The target is a heavy-metal-associated domain-containing protein from Actinomycetes.

Target sequence: MTEKLVLKVQGMDCAGCEQRLTAAVQRLEGVRSAAADHATGVLEVELASGSDREAVTARVSEAGYTVTDQEARS

Starting nanobody, numbered sequentially along the chain: QVQLVQSGGGLVQAGGSLRLSCAASVRLSDIALIGWYRQAPGKQRELVADINSRGRTFYADSGKGRFTISRDNAKNTVYLQMNRLKPEDTAVYYCHALWVSDTLLNAWGQGTQVTVSS

The predicted pose of the binder on its target:
């Protein structure tokens, strides 16, 4: 079973930022996929059931971006 | 504020098809994600499918291969084509939009019943 996490991310202003952020998030255990759109500031993350959602937000912060809002479970 | 008006739904025999529609009060390009959730009696609401502003689609496992989400930007409308319906697809289906300002903002449609009889 897959869960979807949606994050509002500040500081993502180019396609290279999208690629770096998605790569950083995809290395986390339990992440099935990630997609970022710098025009909206939205990062979509598909997680395996039971995965640590807070690890995703922490990784985004470690990558130098700010999470200003989030919605889990879709 | 985004308003979502749903249409479609109803009673259908197993193996049949239905198309759900959801008209938004704003341009679809201004909506980050739009799609459908469903809720069967006694169960939690679950994501069925959505589509983002760039056209990227997501399908939950329950409908993958049978359901297709699409959008018509000229009509500000998103469609869920549901084929090969099963009794376990019986639920209230809710259109959901996620739009973005300085925060993530959610809008929900009124819900429509889909009933699949055997």

All structures and binding outcomes here come from computation, not measurement.

The first candidate, Val100Trp, is predicted to bind more weakly than the starting nanobody, which serves as the reference. Val100 in CDR3 rests against target Lys8. With tryptophan there, no reliable binding pose emerges, suggesting that the loop in its present form accommodates the large ring poorly.

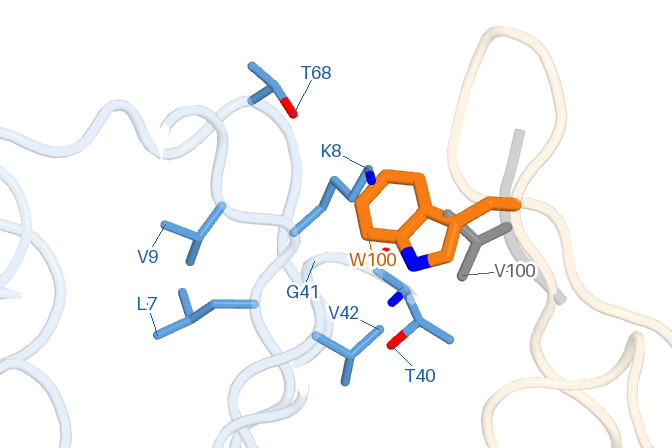
Val100Trp overlaid on the reference pose near target Lys8, Thr40 and Val42, with the old side chain gray, the new one orange and target residues blue. These views use one predicted model apiece and draw its polar contacts as dashes; only those that persist from model to model count as bonds in the text.

Leu33Tyr, in CDR1, is expected to hurt. The leucine lies against Val6 and Glu44 on the target's strands. Tyrosine leaves the pose uncertain, perhaps because its rigid ring needs more room.

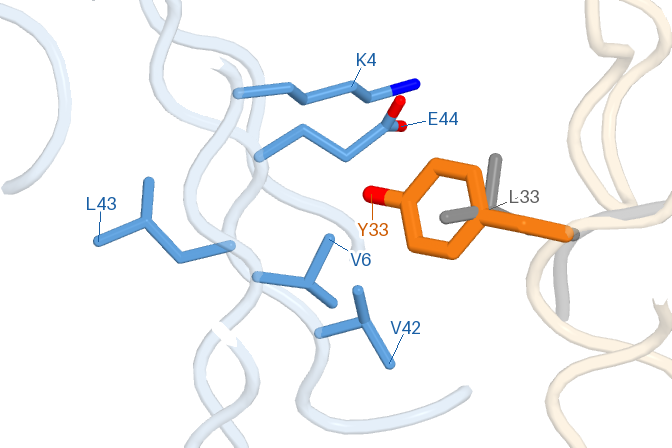
Leu33Tyr overlaid on the reference pose beside target Lys4, Val6 and Glu44.

With Leu33Gln, predicted affinity decreases. Glutamine is nearer to leucine in size, yet it too gives no dependable pose. Its polar amide is probably a poor partner for target Val6.

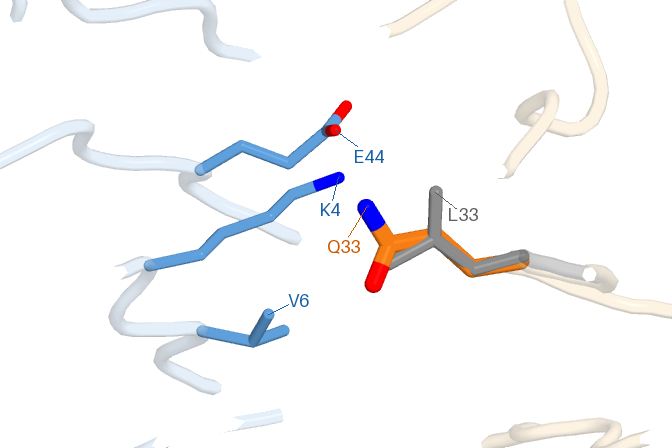
Leu33Gln overlaid on the reference pose, with target Lys4, Val6 and Glu44.

Asp50Glu, in CDR2, is predicted to be damaging. Asp50 forms a salt bridge with target Lys4 while sitting close to the negative charge of target Glu44. Glutamate keeps the charge but reaches farther, and the placement of the nanobody becomes uncertain. The shorter acid may better balance attraction against repulsion.

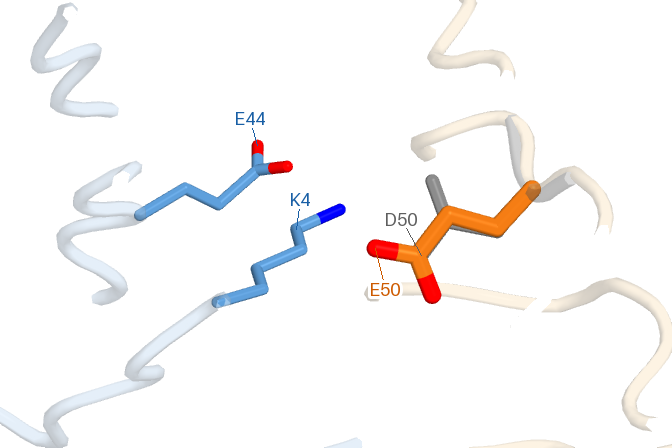
Asp50Glu overlaid on the reference pose near target Lys4 and Glu44.

The modelled interface deteriorates with Leu33Lys. Lysine could in principle pair with target Glu44, but it also brings a positive charge near target Lys4, and no convincing pose results. Together, the replacements here suggest that position 33 suits a nonpolar side chain of moderate size.

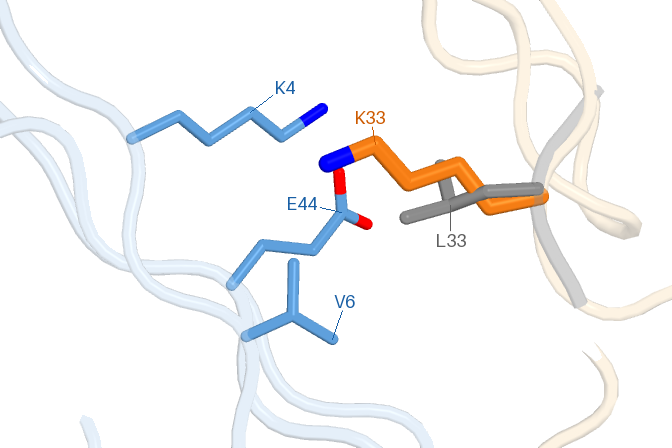
Leu33Lys overlaid on the reference pose alongside target Lys4, Val6 and Glu44.

His96Gln, at the base of CDR3, is expected to help. The histidine has no lasting contact with the target, whereas glutamine hydrogen-bonds to target Arg73. Its flexible amide offers an oxygen well suited to accepting a bond from arginine. Binder Arg56 also gains a salt bridge to target Glu46. This candidate becomes the reference.

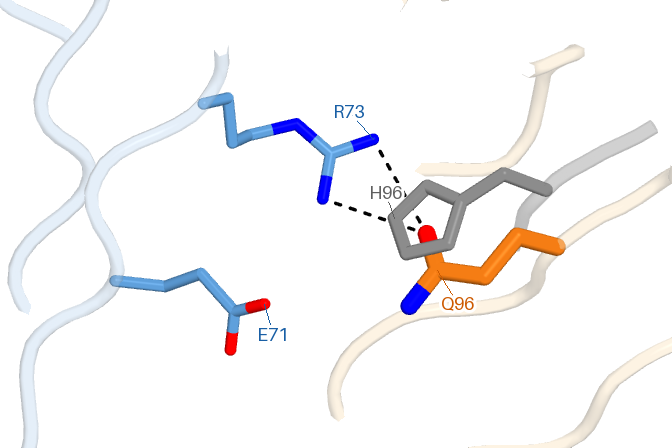
His96Gln with target Glu71 and Arg73.

Predicted affinity increases with Thr103Gly in CDR3. Threonine makes no consistent contact, and glycine only grazes target Asp69, so the contacts do not explain the gain. Greater backbone freedom may let the loop settle more comfortably. The replacement joins Gln96 in the reference.

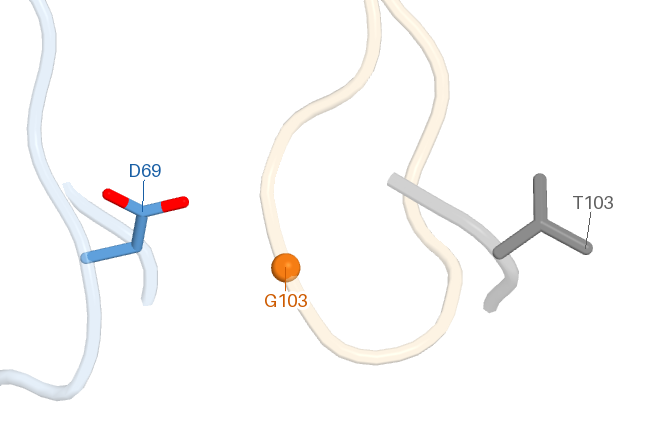
Thr103Gly near target Asp69, with the earlier binder overlaid on the new pose.

Leu104Val is predicted to bind much more weakly. Leu104 in CDR3 packs against target Val6, Lys8, Asp69 and Gln70, and its backbone hydrogen-bonds to Asp69. Valine holds none of these contacts. Binder Val100 also leaves target Lys8, and binder Asn106 loses its hydrogen bond to target Glu71. Leucine's longer reach appears to anchor this part of the loop.

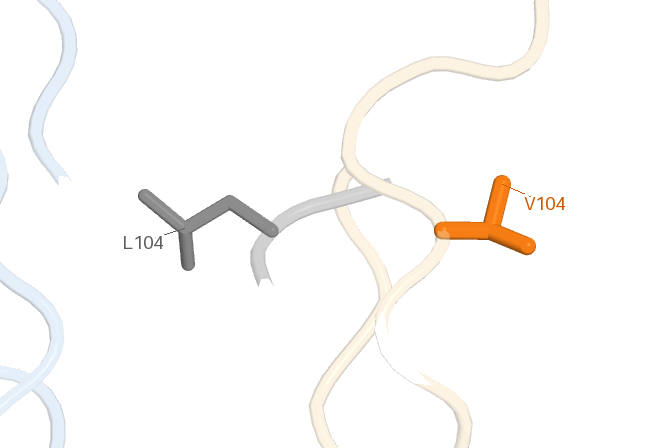
Leu104Val with the earlier binder overlaid on the new pose and no target residue near enough to draw.

For Ser101Gly+Leu104Val, predicted affinity decreases. Ser101 in CDR3 has no regular target partner, and glycine merely brushes target Lys8, while Val104 keeps only a faint contact with target Asp69. Binder Trp99 now lies against target Val6, Leu7 and Lys8. However, binder Ser53, Val100 and Asn106 lose their contacts with target Asp37, Lys8 and Glu71, respectively. The decline is milder than with Leu104Val alone, so Gly101 may let the loop compensate in part.

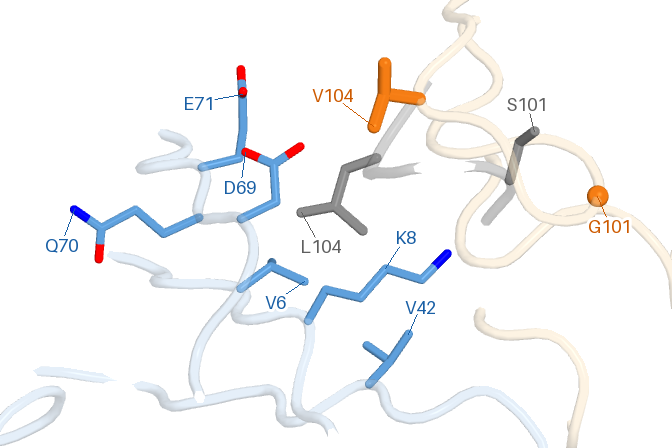
Leu104Val+Ser101Gly with target Val6, Lys8, Asp69 and Glu71.

The modelled interface deteriorates sharply with Val100Trp+Leu104Val. The pair replaces both Val100, which rests on target Lys8, and the extensively packed Leu104, and it yields no trustworthy pose. Each replacement has been unfavorable alone, and their shares in this loss cannot be separated.

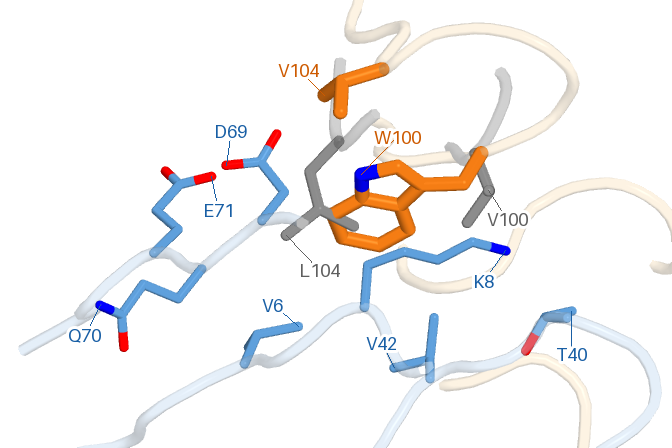
Leu104Val+Val100Trp with target Val6, Lys8, Val42 and Asp69.

Arg54Gly, in CDR2, is expected to hurt. The arginine forms salt bridges with Glu18 on a target helix and Asp37 on a strand, and also packs against Asp37. Glycine gives all of this up. Binder Leu98 picks up contact with target Val6, while binder Phe58 loses contact with target Thr2. The acidic patch seems to reward a long, positively charged side chain.

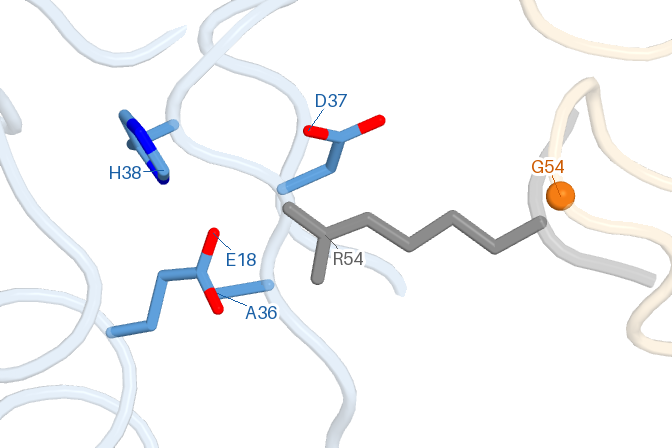
Arg54Gly with target Glu18, Ala36, Asp37 and His38.

Ser101Gly+Asn106Thr, both in CDR3, is predicted to bind more tightly. Where serine had no stable contact, Gly101 makes a backbone hydrogen bond to target Lys8, plausibly because glycine can adopt more backbone angles. Thr106 gives up asparagine's hydrogen bond to target Glu71 and only skims that residue. Binder Leu98 gains packing against target Val6. Neither replacement is tested alone, so the gain belongs to the pair, and both enter the reference.

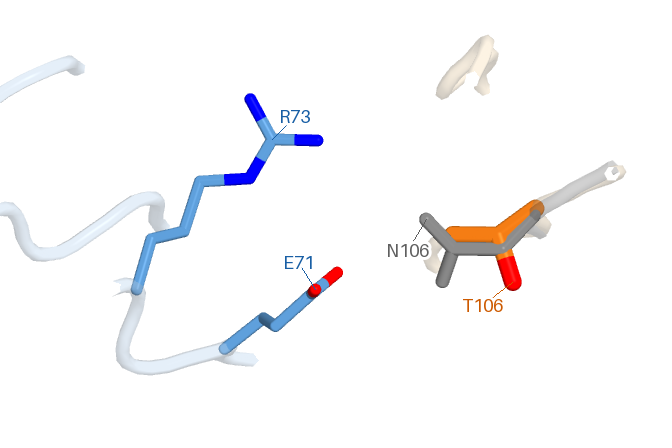
Asn106Thr, from the Ser101Gly+Asn106Thr candidate, with target Glu71 and Arg73.

On this reference, Leu104Val is predicted to be severely damaging. Valine retains the backbone hydrogen bond and packing with target Asp69 but no longer reaches target Val6, Lys8 or Gln70. Binder Tyr37 loses its hydrogen bond to target Arg73, although binder Arg56 gains a salt bridge to target Glu46. Since the backbone bond survives, leucine's value probably lies largely in its side-chain packing.

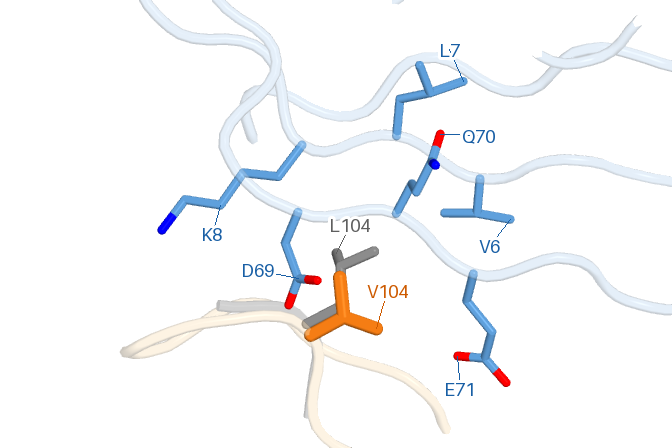
Leu104Val with target Val6, Lys8, Asp69 and Gln70.

Predicted affinity decreases steeply with Leu98Trp. Leu98 in CDR3 sits against target Val6, which binder Leu33 and Leu104 also touch. Tryptophan produces no reliable pose, possibly because its ring crowds this cluster.

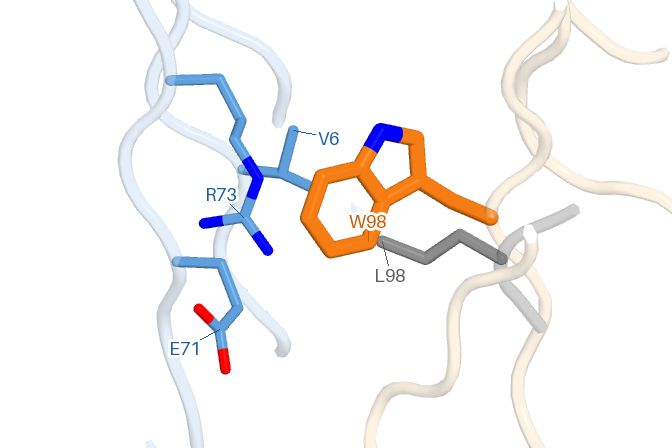
Leu98Trp with target Val6, Glu71 and Arg73.

Val100Trp+Leu104Val is predicted to be tolerated on the present reference, with essentially no change. Val100 touches target Lys8 and Thr40, whereas Trp100 spreads over Val6, Lys8, Val42 and Asp69. Val104 packs on target Asp69 and Glu71, without the backbone hydrogen bond. Elsewhere, binder Leu33 shifts from target Glu44 to Arg73, and binder Tyr37 loses its bond to Arg73. Binder Arg54 loses its salt bridge to target Glu18 but touches Thr40, and binder Asp61 pairs with target Arg32.

Because Leu104Val alone fares much worse on this reference, Trp100 appears to compensate, probably by covering surface that leucine vacates. The same pair did poorly before Ser101Gly+Asn106Thr, so the effect seems to depend on the surrounding loop. The reference is unchanged.

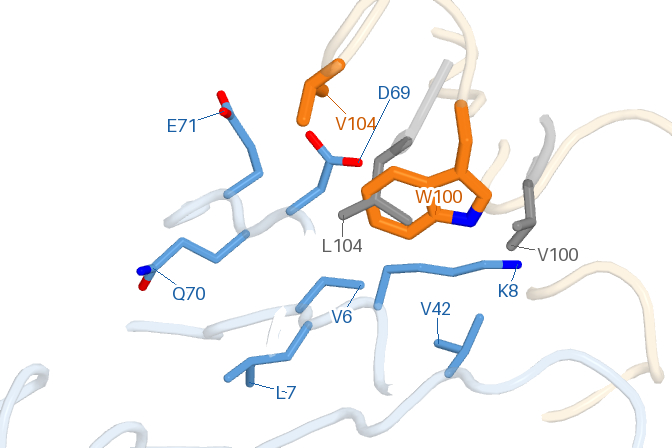
Leu104Val+Val100Trp with target Val6, Lys8, Val42, Asp69 and Glu71.

Leu98Phe is expected to hurt greatly. Leucine's packing against target Val6 gives way to an uncertain pose. Phenylalanine is smaller than tryptophan and fully nonpolar, which suggests that a broad, rigid ring is the difficulty in both cases.

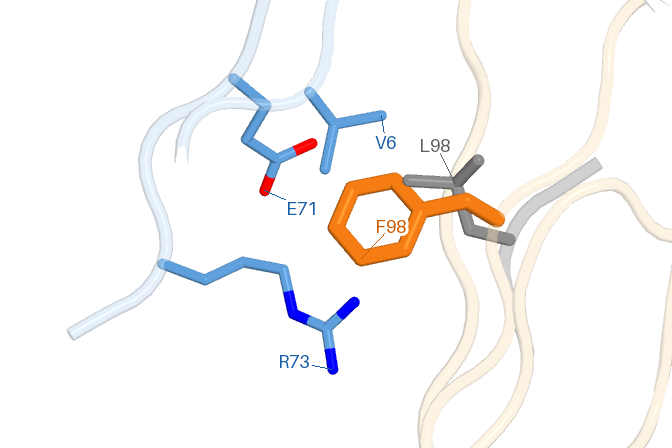
Leu98Phe with target Val6, Glu71 and Arg73.

The best design overall carries His96Gln+Ser101Gly+Thr103Gly+Asn106Thr. It is predicted to bind far more tightly than the starting nanobody, although its modelled interface is only moderately confident.

Final sequence: QVQLVQSGGGLVQAGGSLRLSCAASVRLSDIALIGWYRQAPGKQRELVADINSRGRTFYADSGKGRFTISRDNAKNTVYLQMNRLKPEDTAVYYCQALWVGDGLLTAWGQGTQVTVSS

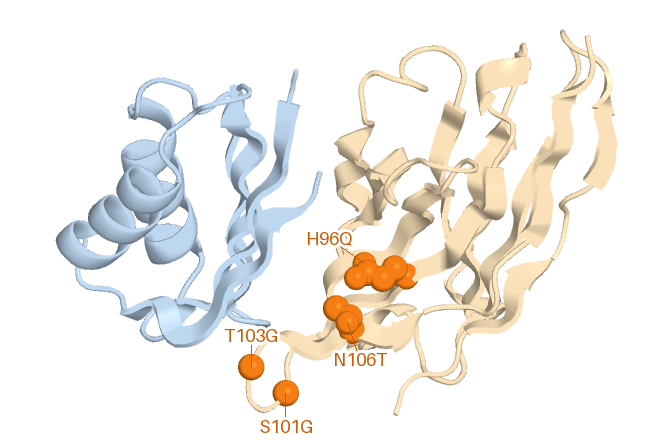
The whole final complex, with the target pale blue, the binder pale orange and side chains that differ from the start shown as orange spheres.

Against this target, the predictions favor a core of aliphatic side chains on the exposed strands. Binder Leu33, Leu98 and Leu104 gather around target Val6, with Val100 against target Lys8 and Thr40. They also favor flexibility in CDR3: glycine at 103, and glycine at 101 in combination with Thr106. The backbones of binder Gly101 and Leu104 hydrogen-bond to target Lys8 and Asp69, respectively.

Around this core, the predictions favor matched polar partners: a short acid at binder position 50 for target Lys4 and Arg73, glutamine at 96 for Arg73, and arginine at 54 for Glu18 and Asp37. Binder Tyr37, Leu47, Asn52, Arg56 and Phe58 also make modelled contacts, but their alternatives are untested.

The predictions disfavor aromatic rings at binder positions 33 and 98, polar or charged side chains at 33, a longer acid at 50 and loss of the arginine at 54. Shortening Leu104 is also best avoided. It breaks even only alongside Trp100 in the remodelled loop, and Trp100 alone is unfavorable in the starting nanobody.